Designing a small binder for a Bacillaceae DUF4868 protein

Our target was a DUF4868 domain-containing protein from Bacillaceae, or possibly one domain of it. The site lay along an exposed strand running from target Asp168 to Asp173. On one side stood a helix carrying Glu49, Ile50, Gln53 and Asp56, and on the other a stretch carrying Leu147, Lys148 and Phe151.

The target sequence: MAAITDINTLLGLLKDPAIDKTTNLYMITRKKENEAFIYKVFTAETHNEIAEQLNDIAISHLTKIQNQEKEFREYEIDDSSNEYVQFIAVNNVSAASNILDPIFSNNADEFTSDSETFINLWAYAVKIEMNDKKLVLFRKYSKGKVLKKGFRDAVLFKDGKFSKIEHDVFQIDENVDCFIWNEEIFISQHHYFEKIFSYEDQYEAKFGEALEAFKQFTYIDHESLEQYVQTDSAQKRKLAAIMKNGIYEKYGFSEVASTIEKYELGIEVNQQEQKVNIAPKDSRKFLKILNDDYLRSEVSKVRYESIAKRKGRR

We began with a 63-residue minibinder: MIKRTIYVKYMRDDKTGNEYLVIIIIERDDDGRILITIIIIPINGFSKDDVDDIIENIKRLLR

Modelled complex:
Amino acid sequence: MAAITDINTLLGLLKDPAIDKTTNLYMITRKKENEAFIYKVFTAETHNEIAEQLNDIAISHLTKIQNQEKEFREYEIDDSSNEYVQFIAVNNVSAASNILDPIFSNNADEFTSDSETFINLWAYAVKIEMNDKKLVLFRKYSKGKVLKKGFRDAVLFKDGKFSKIEHDVFQIDENVDCFIWNEEIFISQHHYFEKIFSYEDQYEAKFGEALEAFKQFTYIDHESLEQYVQTDSAQKRKLAAIMKNGIYEKYGFSEVASTIEKYELGIEVNQQEQKVNIAPKDSRKFLKILNDDYLRSEVSKVRYESIAKRKGRR
Amino acid sequence: MIKRTIYVKYMRDDKTGNEYLVIIIIERDDDGRILITIIIIPINGFSKDDVDDIIENIKRLLR
């Protein structure tokens, strides 16, 4: 069943006046402690007028997805396009339970306007409950534009003096970065999804597994390659994709050397020692080799370097 | 054109006794964009006249 069918069903529920809707707003803080991110989830009483606006935001977002006929694709770490909706199972996002458990159990603490909580404000979520079904929409928090320049400062005039009044500002806009429905996360803003759920930490663990796998490559200086990749986010993402698809297992010295020659990649090969000498400038190309990105057309026989590819169905 | 609706609420934290003025501003434009701004002002020790002045000043700045 296509993900677009799920969106049509969800829109039908949201728009059905016979379905009672309960809407709650949650503020999510994130703080780094001892090399780990700690999430806290707070609830805020939602006035009926705000709840109505939040429901409108959800309907508007899903209507845009439907009207734009966006393609749905499985989430890939190295595919940062926002032109389609990516999806990933909630169970595959390690931080999700830390955020969702308080929301689903109705066990979030009441939000308080203290300075530390506002400093750590990271995201907000809107939960809409409909007939035992739960929709949760997420937005990465950022301090938005002020409504008017003079508005930023609340002022009191008393005893012949003007003074500024301290205040906190929280803003909700019409944008939705991702939403959760039927145990899947649907991602409209790839980068913000990763920020909200600290997904970089999750693929850092996958990067560690990849570093171990590099040790089996006797034809390269795996320690040097590790250093080149470790400082480059795009190469880390490519490596995580390589480990997921597993095609690199087919690439020994002969396969790598043949690809370098056939595609004229300019990476130094020592045939006598059976070594591939990867310089810093070569690391991206080497990762593309391991990702099977050098392709030959079945019809024209022309050799291509893929920028992006999708596995065909058989 | 931006349409604005302003709500004003008074809140007290029962645990600390702290008092707050909460101003909720809902803005919509002709393109269907929405911005909800929630302003939370601690007002401990403020007189009613002080609070009223704050509210009126904010309303004037939004006009």

The binder laid its third strand against that target strand, with backbone hydrogen bonds from binder residues 34, 36, 38 and 40. Its first two strands and its helix met the surfaces on either side. Every structure and binding outcome here came from computation, not from experiment. A script chose the edits, which were always in the binder, and made each candidate from the best design so far.

1. We start with R33L+L35I+I54F. On the binder's third strand, Arg33 had rested against target Glu174, and Leu35 against target Gln171 and Asp173. In its helix, Ile54 had touched target Ile165. The candidate looked like a worse binder in the prediction, and we kept the starting design. Phe54 added a contact with target Leu156, but Leu33 and Ile35 only grazed the target. Looser packing along the paired strand may have outweighed the gain, though the edits could not be separated.

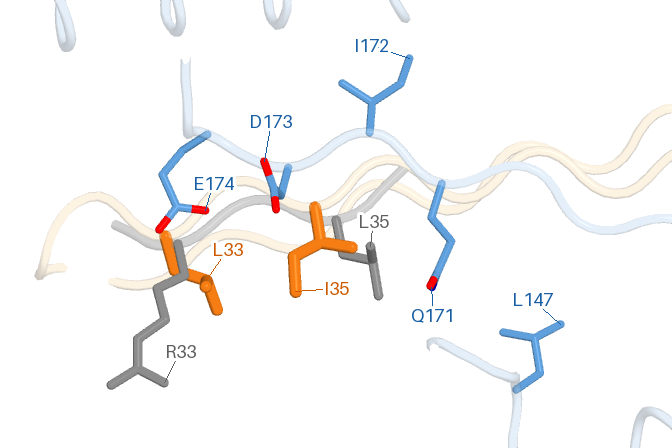
Binder edits L35I and R33L are shown near target Gln171, Asp173 and Glu174, with old side chains in gray, new ones in orange and target residues in blue. Dashes in these pictures mark polar contacts in a single prediction; the text follows the consensus of the predictions, so the two can differ.

2. Next came R4P+Y7L+L35F. On the first strand, Arg4 had made no steady contact and Tyr7 had leaned on target Glu49, while Leu35 lay by target Gln171 and Asp173. With these edits, predicted binding appeared greatly diminished. Leu7 still reached target Glu49, and Phe35 kept Asp173 but lost Gln171. Those changes seemed small for such a drop. Proline lacks the backbone NH that strands use for pairing, so Pro4 may have disturbed the binder's own sheet.

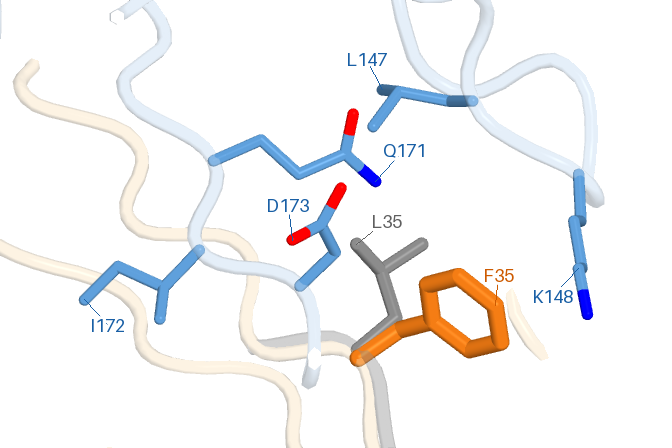
L35F is shown with target Leu147, Gln171 and Asp173.

3. I25V shortened a second-strand side chain that had nestled against target Leu147 and Phe151. The computed result was weaker binding. Val25 held no steady contact, and binder Glu27 also slipped off target Leu147. Valine is just one carbon smaller than isoleucine, but that carbon probably gave the reach needed for this hydrophobic patch.

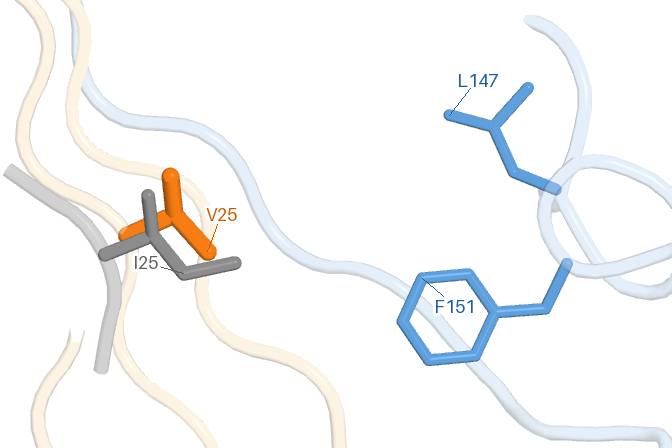
I25V is shown with target Leu147 and Phe151.

4. I24A trimmed the neighboring residue, which faced the other side of the sheet and had touched target Ile50. The predicted binding outlook was negative. Ala24 still met target Ile50, and binder Ile26 joined it, while binder Glu27 lost target Leu147. A methyl group presumably buried less of the target helix than isoleucine had.

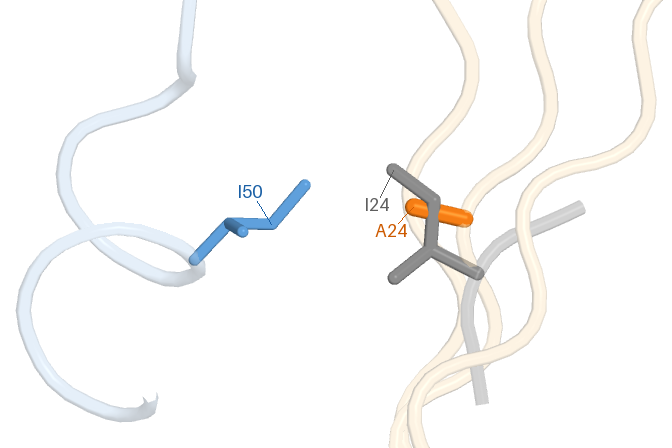
I24A is shown with target Ile50.

5. The next candidate was I25Q+L35I+T37I. Ile25 had covered target Leu147 and Phe151, and Leu35 had met target Gln171 and Asp173. Thr37, on the third strand, had touched target Leu147 and hydrogen-bonded to Gln171. What these edits produced in the model was much weaker binding, with no trustworthy placement of the binder. There were no new contacts to read, but the chemistry suggested two costs: a polar amide facing a greasy patch, and the loss of threonine's hydrogen-bonding hydroxyl.

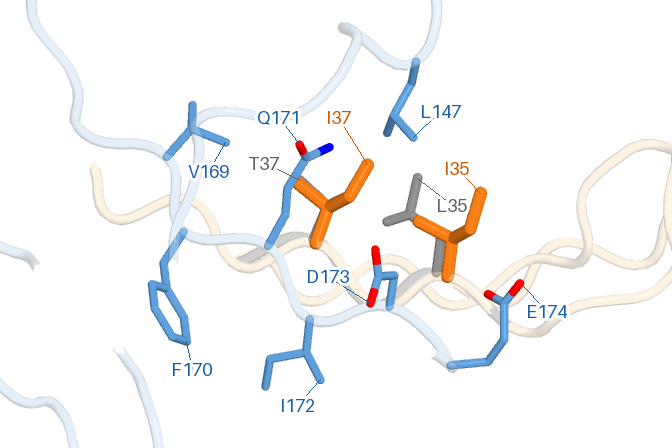
L35I and T37I are laid onto the earlier design's pose, near target Leu147, Gln171 and Asp173.

6. P42K changed the far end of the third strand, where Pro42 had only brushed target Glu166 and His167. Against the best design so far, predicted binding was about a tie, and we stayed with the starting design. Lys42 merely grazed target Glu166. Opposite charges were close, yet no salt bridge appeared, perhaps because a flexible lysine at the rim was as comfortable in water.

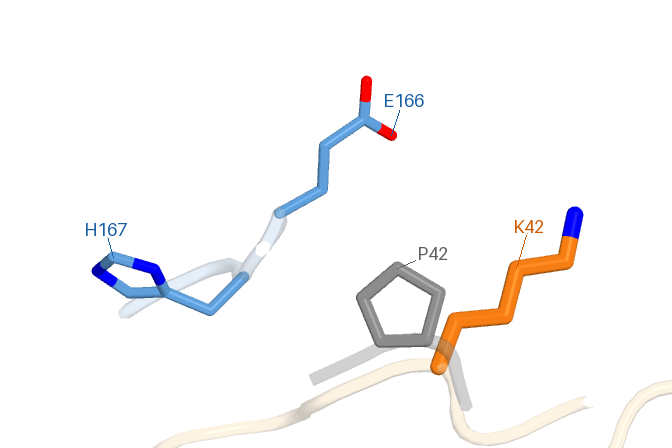
P42K is shown with target Glu166 and His167.

7. Then came R4M+I26M+I34L. Arg4 had no steady partner, Ile26 on the second strand had touched target Gln53, and Ile34 had made backbone hydrogen bonds with target Glu174. This candidate looked like a far worse binder in the prediction. Yet Met26 spread across target Glu49, Ile50 and Gln53, and Leu34 reached target Gln53 and Ile57 while staying paired with Glu174. Met4 skimmed target Lys148, and binder Ile36 lost target Gln53. The contacts did not explain the drop. Isoleucine's branching near the backbone suits strands, so replacing it twice may have weakened the sheet.

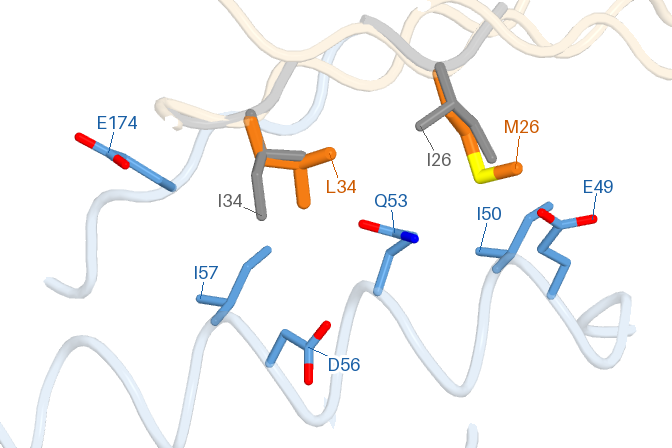
I34L and I26M are shown with target Glu49, Ile50, Gln53, Ile57 and Glu174.

8. E27P altered a second-strand residue that had lain against target Leu147. In its presence, predicted binding appeared sharply diminished, and the model could not settle on a bound arrangement. One lost side-chain contact seemed too little to account for this. More likely, proline broke the backbone hydrogen bonding of a strand that supported much of the binding face.

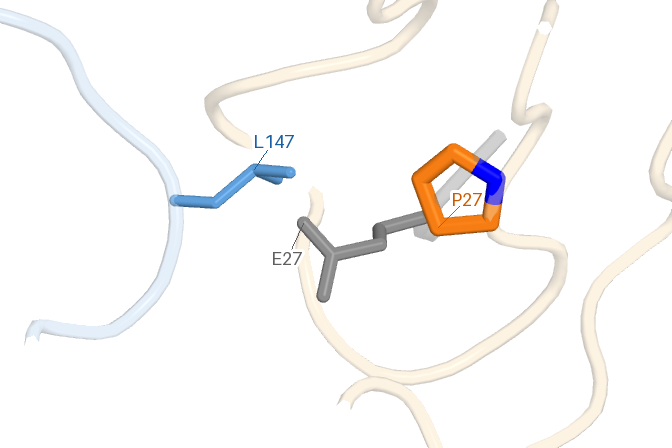
E27P is shown with target Leu147.

9. We then had K15P+I40W+N57Q. Lys15 sat in a loop without a steady target contact, and Asn57 in the helix just skirted target Val155. Ile40, on the third strand, had touched target Phe118 and paired its backbone with Asp168. The computed result was tighter binding, and this became the best design so far, with all three edits carried forward. Trp40 kept the backbone pairing and settled among target Met27, Phe111, Ser113, Phe118 and Phe170, although binder Ile38 gave up its packing against Phe170. Pro15 remained out of steady contact, and Gln57 only brushed target Phe162. A large ring filling an aromatic pocket was the likeliest explanation, but tryptophan was never tested alone.

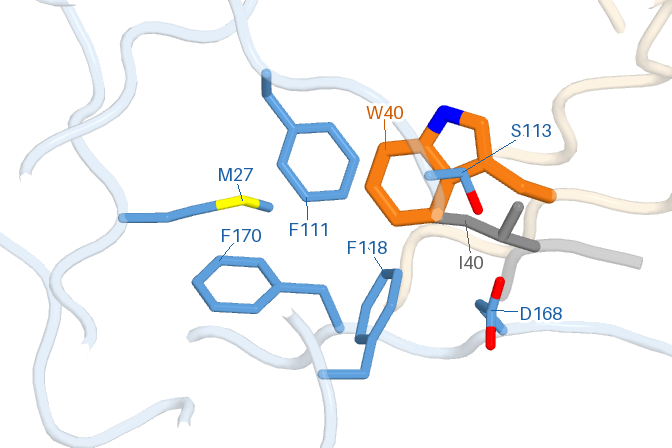
I40W is shown with target Met27, Phe111, Ser113, Phe118, Asp168 and Phe170.

10. I34E changed a residue that, in the new best design, rested on target Ile57 and paired its backbone with Glu174. The predicted outlook was strongly negative, with no reliable bound structure. Glutamate would have brought a negative charge to a hydrophobic contact flanked by target Asp56 and Glu174, so repulsion and lost packing were both plausible.

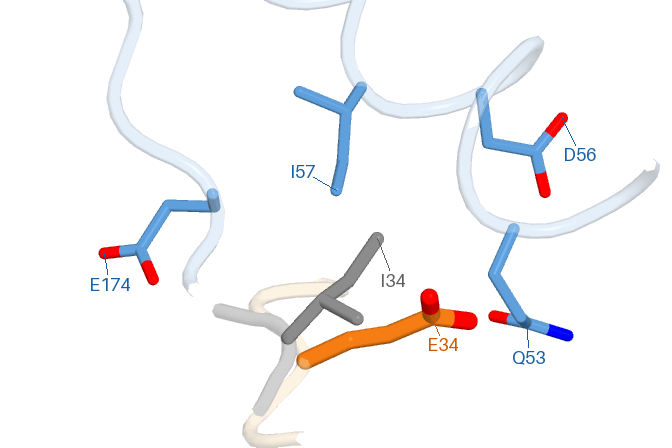
I34E is laid onto the earlier design's pose, near target Asp56, Ile57 and Glu174.

11. Next was R4L+I24Y+I38R. By now, Arg4 touched target Phe151 and Ile24 touched target His47, while Ile38 paired its backbone with target Phe170. What the edits produced was far weaker predicted binding, and the binder's position became uncertain. Arginine would have placed a long, charged side chain near target Leu25, Met27 and Phe170, and tyrosine may have crowded the target helix. We could not assign the loss to any one edit.

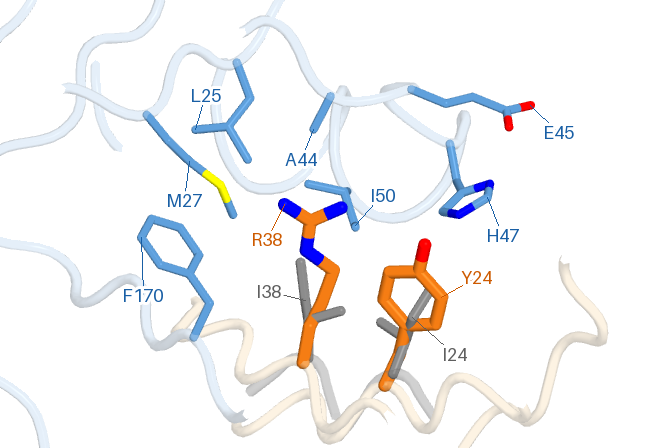
I38R and I24Y are laid onto the earlier design's pose, near target Leu25, Met27, His47, Ile50 and Phe170.

12. I25L+R28L+L62G edited the second strand and the helix. Ile25 now only grazed target Phe151, while Leu62 pressed against it. Arg28 had hydrogen-bonded to target Gln53 and formed a salt bridge with Asp56. In the predicted comparison, a large advantage went to the best design so far, and the candidate had no dependable docking. Leucine could not supply arginine's polar bonds, and glycine removed a side chain while probably loosening the helix end. Either could have contributed, as could the reshaped residue 25.

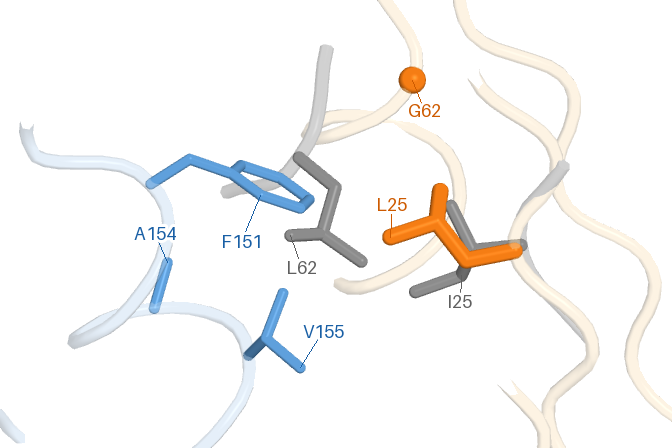
L62G and I25L are laid onto the earlier design's pose, near target Phe151, Ala154 and Val155.

13. I36F enlarged a residue in the middle of the paired strand. Ile36 had fitted among target Ile50, Gln53 and Ile172, with its backbone bonded to Ile172. The candidate looked like a much worse binder in the prediction, and no convincing complex emerged. The space was probably already full, so a rigid ring would have pushed the paired strands apart.

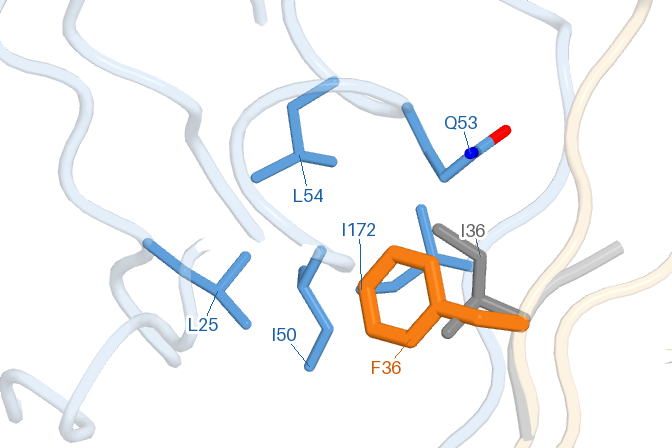
I36F is laid onto the earlier design's pose, near target Ile50, Gln53, Leu54 and Ile172.

14. L62Y changed the end of the binder's helix, where Leu62 had lain against target Phe151. With this edit, predicted binding appeared enhanced, and we carried it forward. Tyr62 rested against target Lys148 instead. Elsewhere, binder Phe46 and Asp50 gained contact with target Leu156, while binder Lys9 lost target His47 and binder Leu35 lost target Leu147 and Asp173. Binder Arg4 also came close to the like charge of target Lys148. An aromatic ring can lie well along a lysine side chain, which may explain the gain, though the wider shifts could have mattered too.

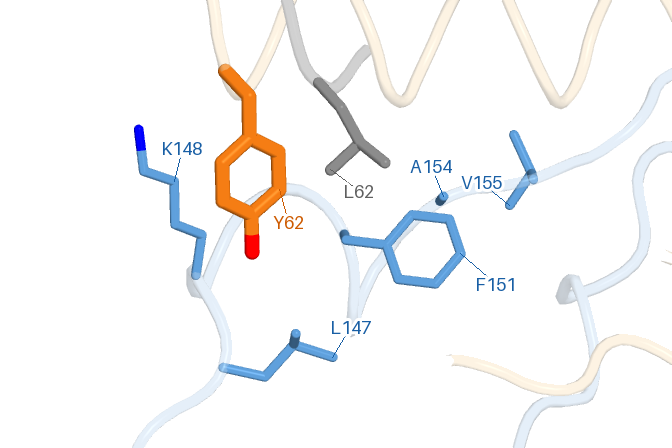
L62Y is shown with target Leu147, Lys148 and Phe151.

The overall best design therefore carried K15P+I40W+N57Q+L62Y. It was predicted to bind better than the starting design, and its modelled interface was a confident one.

Its sequence: MIKRTIYVKYMRDDPTGNEYLVIIIIERDDDGRILITIIWIPINGFSKDDVDDIIEQIKRLYR

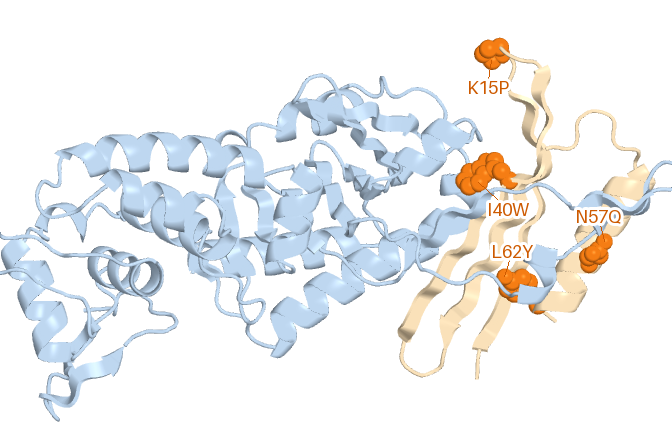
The whole final complex is shown with the target in pale blue, the binder in pale orange and the side chains that differ from the start as orange spheres.

So what did this target want? The predictions favored an intact binder strand, with residues 34, 36, 38 and 40 paired to target Glu174, Ile172, Phe170 and Asp168. They favored isoleucine at binder positions 34 and 36 and, on less direct evidence, at 38. At 40, tryptophan suited the target's aromatic pocket, although it arrived with other edits. Around that strand, they favored isoleucine over smaller residues at binder positions 24 and 25, and tyrosine at 62 beside target Lys148. The best design also kept binder Arg28 paired with target Asp56 and binder Thr37 bonded to target Gln171, though neither was tested alone.

The predictions argued against proline within the second strand, negative charge at 34 and an aromatic ring at 36, and more tentatively against proline at 4 and arginine at 38. Added bulk was favored only where the target seemed to have room for it.